The target is a bacterial Rap1a immunity protein domain-containing protein.

Target sequence: MKRILAAVVIIMACASNSGAEETFKTVSLSSYLESRDNGGASFELIKSFVNGVADGYSWANIDTEGTWGKQFFCPPEHLAVSRDDYLDILDEYIKRNKGWLADDTPIQPIMIKSLIDEFPCKR

Starting nanobody, numbered sequentially along the chain: DVQLQESGGGLVQAGGSLRLSCAASGSSLSIYLVGWWRQAPGKEREFVARILTRDYITLADSVKGRFTISIDSAENTLALQMNRLKPEDTAVYYCFASGRGPYWGQGTQVTVSS

In silico complex, binder last:
């Protein structure tokens, strides 16, 4: 009982205070590229984060289209976009903008720009 | 493709202010990484300010606290508000957009006299 209560307090303090917030803020362009070059478990974690970001944008895109009639990006109606496709889209955008993206840029705004660039909406 | 045209340059006394504007046509600025660069005579072109999204902005250390960058989506213009200008800010200022390729404006001269 005493050991379990101490572990719960420690876990809650750690979860609420440092790791989750810093992870969302500090996955930078340079961190992404370094982890991609190194591979392994650290890249699997960052890859999961990046895919979660892309999936969140994709669901938001569906909801805003249904609710407001507006999309951030316009993928072809019948195209299934996989987790690897999101990473390829991101990587190609980074490659095309080499030298113009700051190393400390968060990956989240880079991802939405890459989706918009890959799937522009017709006007 | 996007075409960029700068305006608002000119001669100003040290300590003064100028507002540069960059009008975009052919595409919305909102789909690009956009910003300002400058080049003084005999020097390399240097980064001034960039905006990745409307709310994510990076400024060069030399201009931080003095310059502000913004986009007006309704007018499709990129602005650079330059305050507390110094003679060292004298340069040609270039509007820049990047996506599929680099797009540059023609430049506008800013001259700061002492």
């Amino acid at each position: 009982m005493k050991r379990i209560l101490a572990a719960v307090v420690i876990i809650m303090a750690c979860a609420s205070n440092s790791g989750a917030e810093e992870t969302f803020k500090t996955v930078s362009l340079s961190s992404y590229l370094e982890s991609r070059d190194n591979g392994g478990a650290s890249f699997e974690l960052i890859k999961s984060f990046v895919n979660g970001v892309a999936d969140g944008y994709s669901w938001a895109n569906i909801d805003t289209e249904g609710t407001w009639g507006k999309q951030f990006f316009c993928p072809p109606e019948h195209l299934a976009v996989s987790r690897d496709d999101y990473l390829d889209i991101l990587d190609e955008y980074i490659k095309r903008n080499k030298g113009w993206l700051a190393d400390d840029t968060p990956i989240q705004p880079i991802m939405i720009k890459s989706l918009i660039d890959e799937f522009p909406c017709k006007r | 493709d996007v075409q960029l045209q700068e305006s608002g340059g000119g001669l100003v006394q040290a300590g003064g202010s100028l507002r540069l504007s960059c009008a975009a046509s052919g595409s919305s600025l909102s789909i690009y990484l956009v910003g300002w660069w400058r080049q003084a005579p005999g020097k390399e072109r240097e980064f001034v300010a960039r905006i990745l999204t409307r709310d994510y902005i990076t400024l060069a250390d030399s201009v931080k606290g003095r310059f502000t960058i913004s986009i007006d989506s309704a007018e499709n213009t990129l602005a650079l508000q330059m305050n507390r200008l110094k003679p060292e800010d004298t340069a040609v200022y270039y509007c820049f957009a990047s996506g599929r390729g680099p797009y540059w404006g023609q430049g506008t001269q800013v001259t700061v006299s002492s």

All structures and outcomes here come from computation, not from an assay.

## Round 1: Ser30, Tyr56 and Gly99

Variant p.Ser30Arg/p.Tyr56Arg/p.Gly99Pro is predicted to behave as a severely compromised binder. The starting design remains the parent sequence, meaning the best so far. In it, the backbones of Ser30 (CDR1) and Gly99 (CDR3) hydrogen-bond to target Lys113 and Asn97, respectively, while Tyr56 (CDR2) rests against target Thr105 and Pro106. Proline restricts the backbone and arginine adds charge, but the variant has no reliable pose, and no single mutation can be blamed.

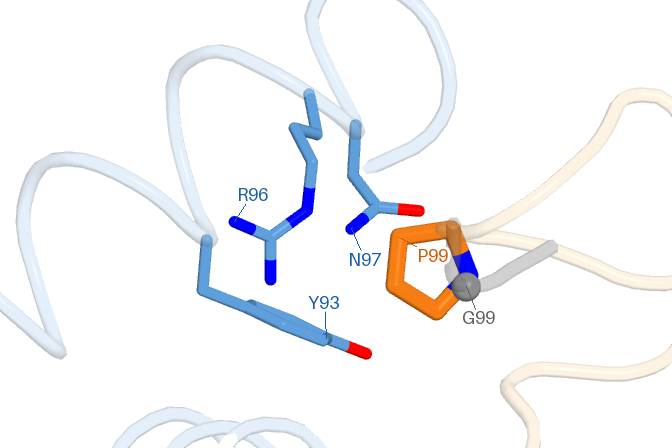
The p.Gly99Pro mutation, laid onto the parent's pose near target Tyr93, Arg96 and Asn97, with the old side chain gray, the new one orange and target residues blue. Here and below, any dashes link polar atoms that lie close in one sampled model; only those that persist from model to model count as bonds in the text.

## Round 2: Thr58

Against the parent sequence, the computed outcome of p.Thr58Glu is negative for binding. Binder Thr58, in CDR2, has no lasting contact with the target, and the glutamate variant cannot be placed with confidence. The added negative charge may be unwelcome, but the contacts offer no explanation.

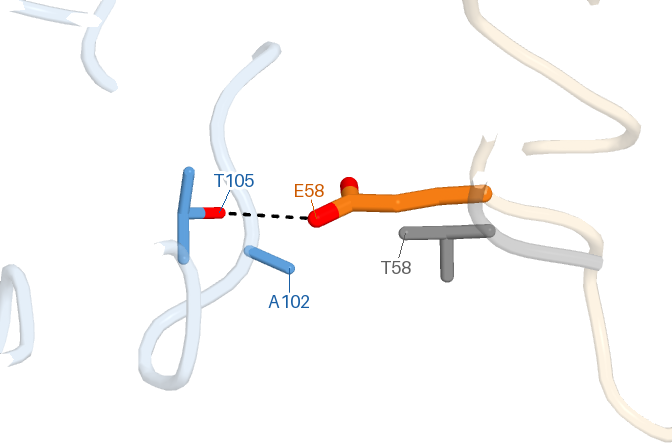
The p.Thr58Glu mutation beside target Ala102 and Thr105.

## Round 3: Ser30, Leu52 and Tyr56

Computationally, the binder carrying p.Ser30Ala/p.Leu52Val/p.Tyr56His binds far less favorably than the parent sequence. Binder Leu52, in CDR2, normally sits against target Pro109 and hydrogen-bonds through its backbone to target Lys113. All three replacements are smaller, so CDR2 may cover less of the target, though without a trustworthy pose their effects cannot be separated.

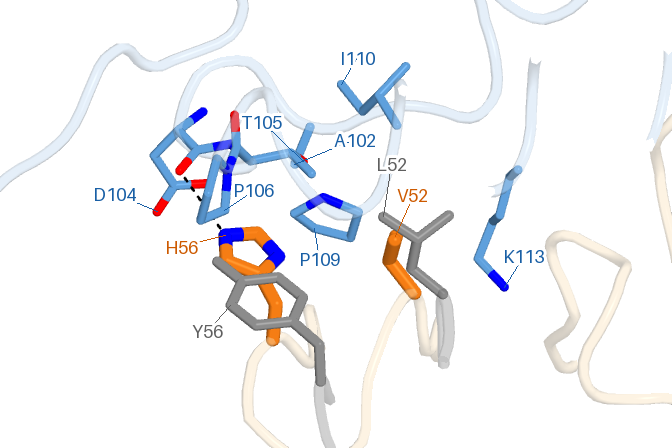
The p.Leu52Val/p.Tyr56His mutations among target Thr105, Pro106, Pro109 and Lys113.

## Round 4: Arg54, Thr58 and Ser98

With p.Arg54Pro/p.Thr58Glu/p.Ser98Gly on the binder, predicted binding goes up, and this variant becomes the parent sequence. Position 54 in CDR2 makes no consistent contact as either residue. Binder Glu58 now hydrogen-bonds to target Thr105, although it lies near the like charge of target Asp104. In CDR3, Gly98 gives up the serine's hydrogen bond to target Asn97 and only grazes it. Binder Leu52 also gains packing against target Leu101.

Notice that p.Thr58Glu was unfavorable alone. Either its partners outweigh it or they change its surroundings, and none of the three can be credited individually.

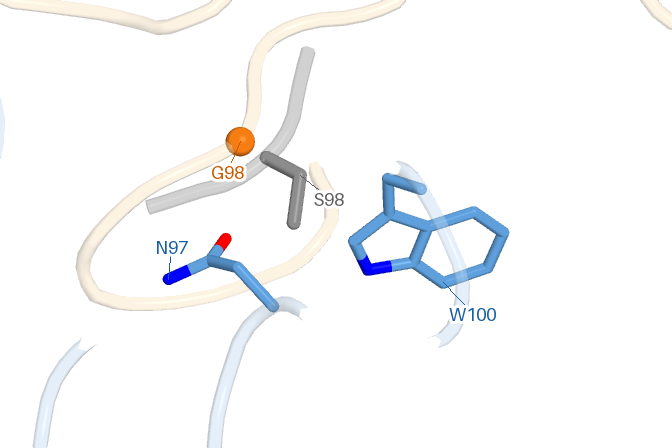
The p.Ser98Gly mutation beside target Asn97 and Trp100.

## Round 5: Thr53

In the p.Thr53Ile variant, the modelled interaction with the target is strengthened, and the mutation is carried forward. Both side chains at this CDR2 position lie against Pro109, in a target helix. Isoleucine keeps threonine's branching but replaces the hydroxyl with hydrocarbon, which probably suits the nonpolar proline ring. Farther away, binder Arg100 in CDR3 trades a hydrogen bond to the backbone of target Asp117 for a salt bridge with target Glu118 and packing against target Arg96.

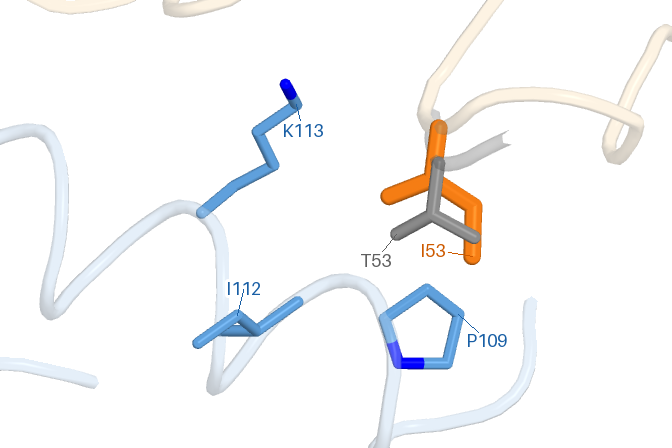
The p.Thr53Ile mutation near target Pro109, Ile112 and Lys113.

## Round 6: Arg50, Tyr56 and Arg100

Variant p.Arg50Lys/p.Tyr56Met/p.Arg100Gly behaves as a much poorer binder in prediction. In the parent sequence, Arg50 of CDR2 hydrogen-bonds to the backbone of target Trp100 and lies along the target's Trp100–Ala102 loop. Binder Arg100 forms salt bridges with target Asp117 and Glu118. Glycine cannot make those bridges, lysine lacks arginine's flat guanidinium group, and methionine removes the ring that meets target Pro106. Any of these could matter, and no dependable pose emerges.

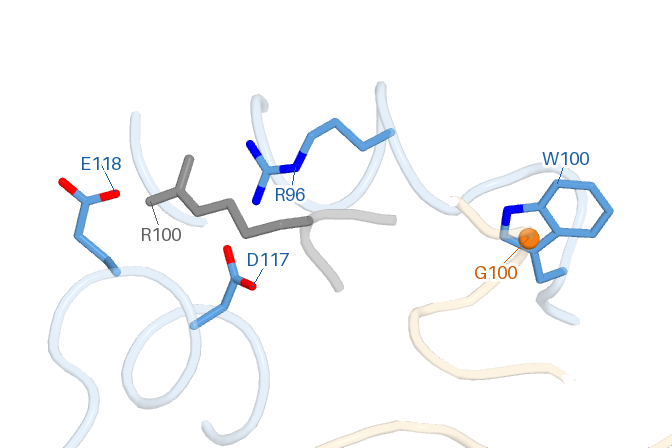
The p.Arg100Gly mutation, laid onto the parent's pose near target Arg96, Asp117 and Glu118.

## Round 7: Pro102

The computed effect of p.Pro102Val on binding is negative relative to the parent sequence. Valine at this CDR3 position still touches target Trp100, as proline does. However, binder Arg100 loses its salt bridge with target Asp117 and its packing against target Arg96. The rigid proline may therefore help hold the loop so that its neighbor can reach the target.

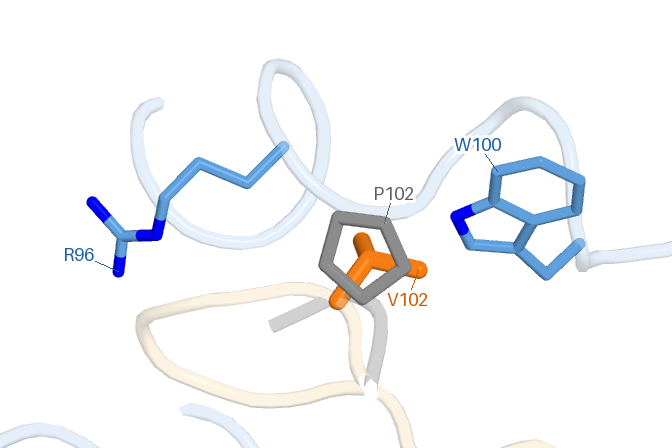
The p.Pro102Val mutation beside target Arg96 and Trp100.

## Round 8: Tyr56, Phe96 and Gly99

The binder carrying p.Tyr56Trp/p.Phe96Trp/p.Gly99Ser is computed to bind much less favorably than the parent sequence. Binder Phe96, at the base of CDR3, normally packs against target Trp100, and the Gly99 backbone hydrogen-bonds to target Arg96 and Asn97. Together with the change at Tyr56, the mutations enlarge three contacting residues. Crowding is plausible, but the pose is too uncertain to locate it.

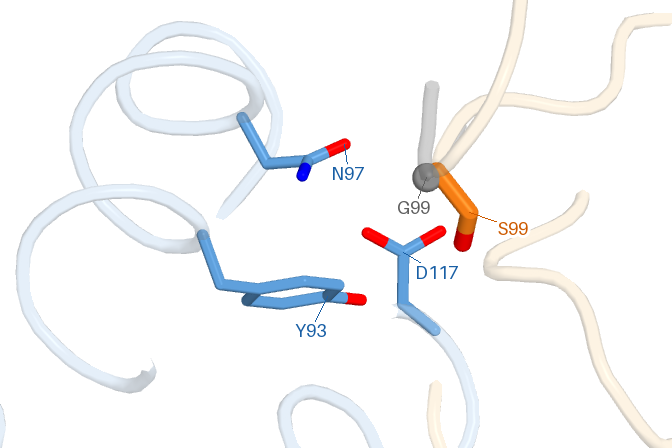
The p.Gly99Ser mutation near target Tyr93, Asn97 and Asp117.

## Round 9: Asp55

Placing p.Asp55Ser on the binder sends predicted binding sharply up, making this the new parent sequence. Neither residue at this CDR2 position keeps contact with the target, so the effect appears indirect. Binder Leu52 gains packing against target Ile110, binder Tyr56 reaches target Pro109, and the backbone of Tyr32 in CDR1 hydrogen-bonds to target Lys113. Replacing the charged aspartate with a small neutral residue may let CDR2 settle closer to the target helix.

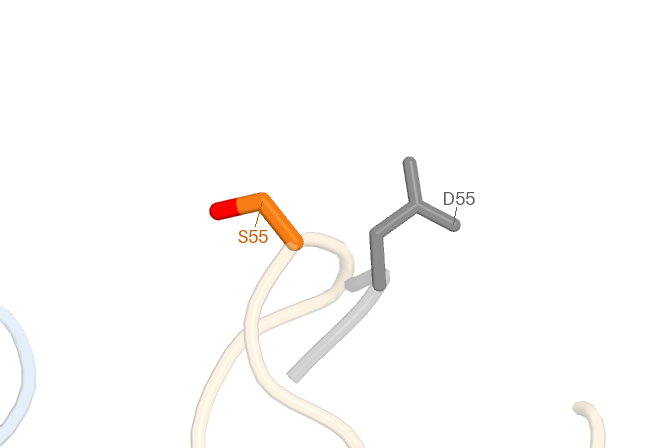
The p.Asp55Ser mutation, with no target residue close enough to be drawn.

## Round 10: Ser28

In the p.Ser28Ala variant, the predicted interaction is weakened relative to the parent sequence. This CDR1 position has no stable target contact before or after, yet binder Tyr32 loses its backbone hydrogen bond to target Lys113. The serine hydroxyl may support the shape of CDR1.

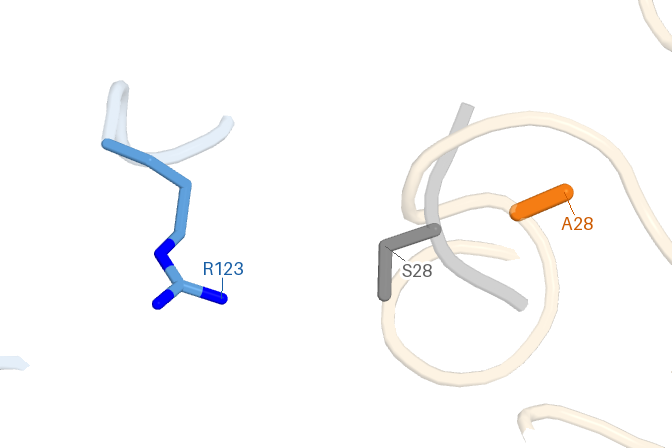
The p.Ser28Ala mutation near target Arg123.

## Round 11: Ser30

Variant p.Ser30Ile is modelled as a binder roughly equivalent to the parent sequence and is not adopted. Binder Ile30 makes the same hydrogen bond to target Lys113 as serine does. That bond uses the backbone, which likely explains why a quite different side chain is tolerated.

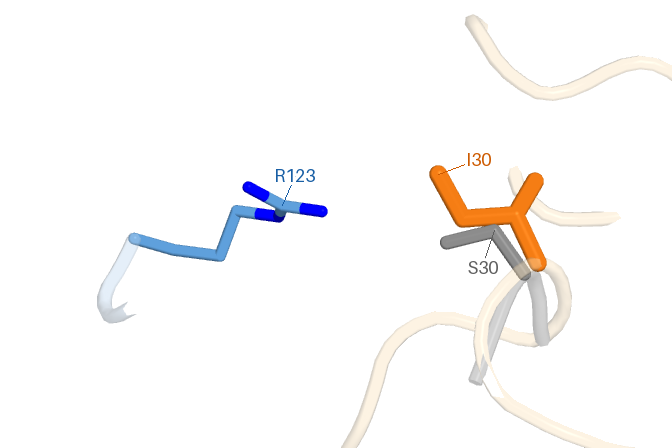
The p.Ser30Ile mutation near target Arg123.

## Round 12: Gly99

Compared with the parent sequence, p.Gly99Tyr is computed to be strongly negative for binding, and no convincing pose remains. Binder Gly99 also bonds through its backbone, here to target Arg96 and Asn97, but this close approach to the helix may need glycine's small size or flexibility. The earlier proline and serine variants fit that reading, although both carried other mutations.

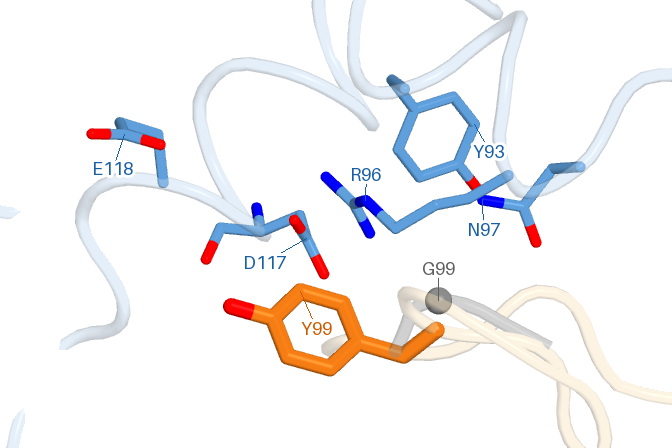
The p.Gly99Tyr mutation, laid onto the parent's pose near target Tyr93, Arg96, Asn97 and Asp117.

## Round 13: Arg50

Computationally, the binder carrying p.Arg50Ser binds far less favorably than the parent sequence, and its placement becomes uncertain. Binder Arg50 hydrogen-bonds to the backbone of target Trp100 while packing against target Leu101. Serine can donate a hydrogen bond too, but is probably too short to do either job.

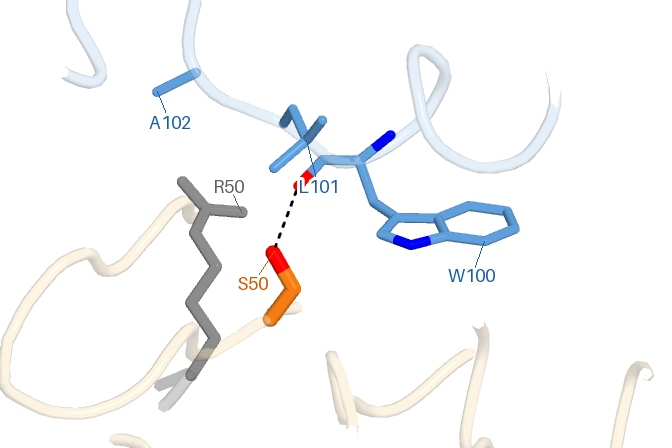
The p.Arg50Ser mutation beside target Trp100, Leu101 and Ala102.

## Round 14: Leu52

With p.Leu52Tyr on the binder, expected binding is down against the parent sequence. Leucine nestles among target Leu101, Pro109, Ile110 and Lys113. Tyrosine loses target Ile110 but reaches target Thr105 and hydrogen-bonds to it, as binder Glu58 again does. Meanwhile, binder Leu33 and Arg50 lose their packing against target Leu101, and binder Ile53 leaves target Pro109. The larger ring seems to prop its neighbors away, costing more than the new bonds repay.

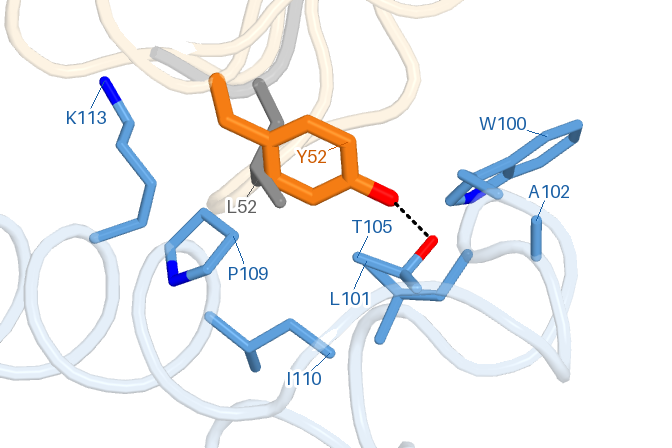
The p.Leu52Tyr mutation among target Leu101, Thr105, Pro109, Ile110 and Lys113.

## Round 15: Tyr56

In the p.Tyr56Asp variant, the computed interaction is greatly weakened relative to the parent sequence. The tyrosine covers target Thr105, Pro106 and Pro109, whereas aspartate hardly reaches them. Binder Tyr32 also loses its bond to target Lys113, and binder Arg50 its packing against target Leu101. A new backbone hydrogen bond from binder Arg100 to target Asp117 does not compensate. Aromatic rings pack well against prolines, so a short carboxylate is probably a poor substitute here.

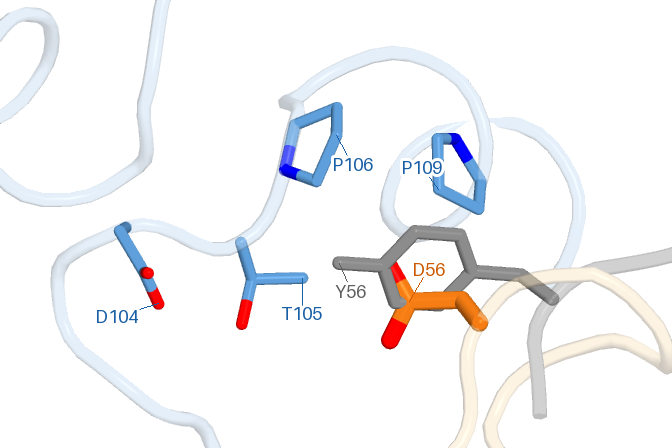
The p.Tyr56Asp mutation near target Asp104, Thr105, Pro106 and Pro109.

## Round 16: Arg50

Variant p.Arg50Trp is predicted to be a badly compromised binder beside the parent sequence, with no reliable pose. Tryptophan supplies bulk, but its rigid ring probably cannot reproduce arginine's reach to the backbone of target Trp100. Taken with the serine variant and, more tentatively, the lysine combination, this suggests a need for arginine's particular length and hydrogen-bonding geometry.

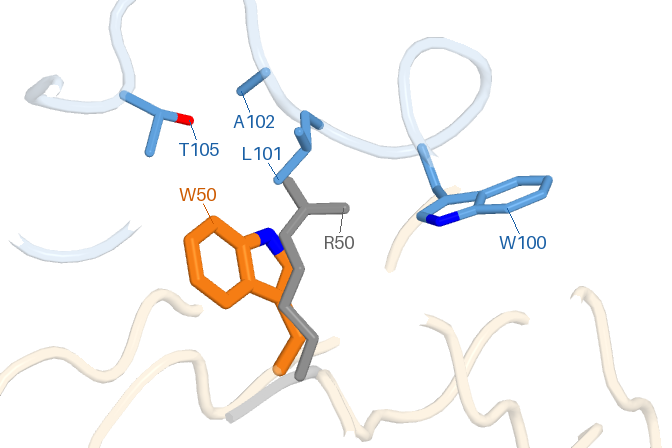
The p.Arg50Trp mutation beside target Trp100, Leu101, Ala102 and Thr105.

## Round 17: Phe96

The computed outcome of p.Phe96Leu is strongly negative for binding versus the parent sequence, and the binder can no longer be confidently positioned. Leucine is still hydrophobic but lacks the flat face that phenylalanine offers target Trp100. Since the combination with tryptophan here also fared poorly, both ring shape and size may matter.

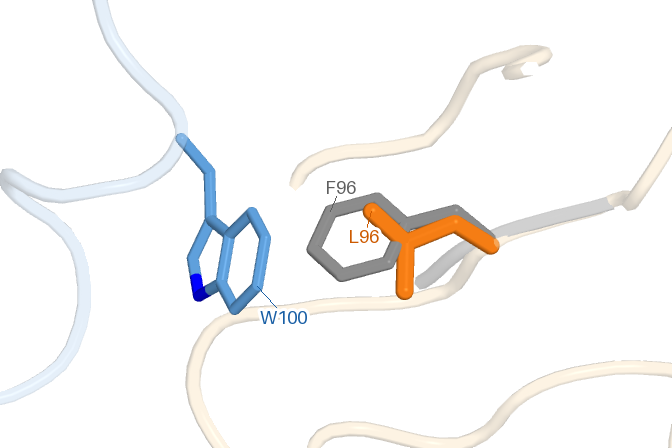
The p.Phe96Leu mutation, laid onto the parent's pose beside target Trp100.

## Round 18: Ile53

In prediction, the binder carrying p.Ile53Val binds comparably to the parent sequence, which is retained. Valine still meets target Pro109, and binder Arg100 loses a hydrogen bond to the backbone of target Asp117 at little apparent cost. Valine resembles threonine in size, so the comparison with round 5 suggests that nonpolar character matters more here than length.

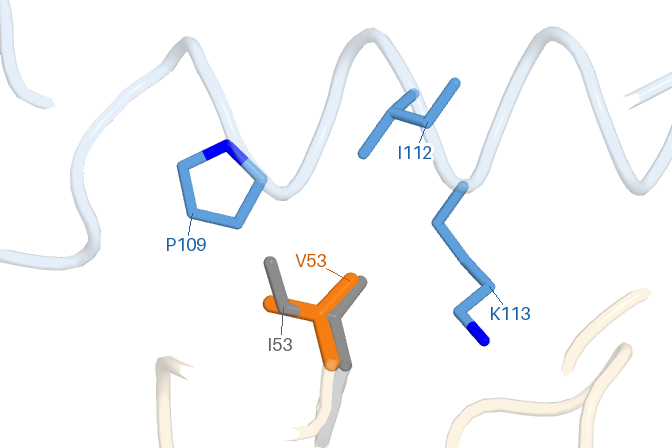
The p.Ile53Val mutation near target Pro109, Ile112 and Lys113.

## What the target wants

The best design comes from round 9 and carries p.Thr53Ile/p.Arg54Pro/p.Asp55Ser/p.Thr58Glu/p.Ser98Gly. Its modelled interface is confident, and its predicted binding is far better than the starting design's.

Final sequence: DVQLQESGGGLVQAGGSLRLSCAASGSSLSIYLVGWWRQAPGKEREFVARILIPSYIELADSVKGRFTISIDSAENTLALQMNRLKPEDTAVYYCFAGGRGPYWGQGTQVTVSS

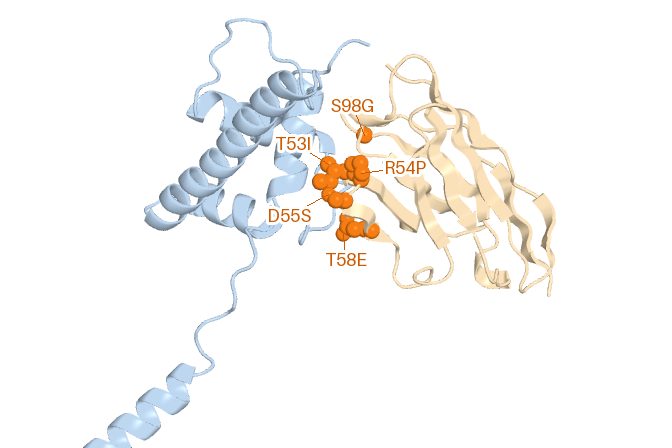
The whole final complex, with the target pale blue, the binder pale orange and the side chains that differ from the start as orange spheres.

The predictions favor enclosing target Trp100 with binder Leu33, Trp37, Phe96, Pro102 and Trp104, while binder Arg50 hydrogen-bonds to its backbone. Of these, Phe96, Pro102 and Arg50 each outperform their replacements; the others are untested.

Across target Leu101, Pro106, Pro109 and Ile110, the predictions favor closely fitted nonpolar packing from CDR2: leucine at binder position 52, isoleucine or valine at 53 and tyrosine at 56. Just outside the interface, serine is preferred to aspartate at binder position 55 and to alanine at 28.

The polar contacts favored include CDR1 and CDR2 backbone bonds to target Lys113, with some side-chain freedom at binder position 30, and glycine at binder position 99 against target Arg96 and Asn97. Binder Arg100 pairs with target Asp117, though it is never changed alone.

The predictions argue against bulk at binder positions 52 and 99, against losing the ring at 56 or 96, against replacing Arg50, and against gaining a hydrogen bond at the expense of the surrounding packing.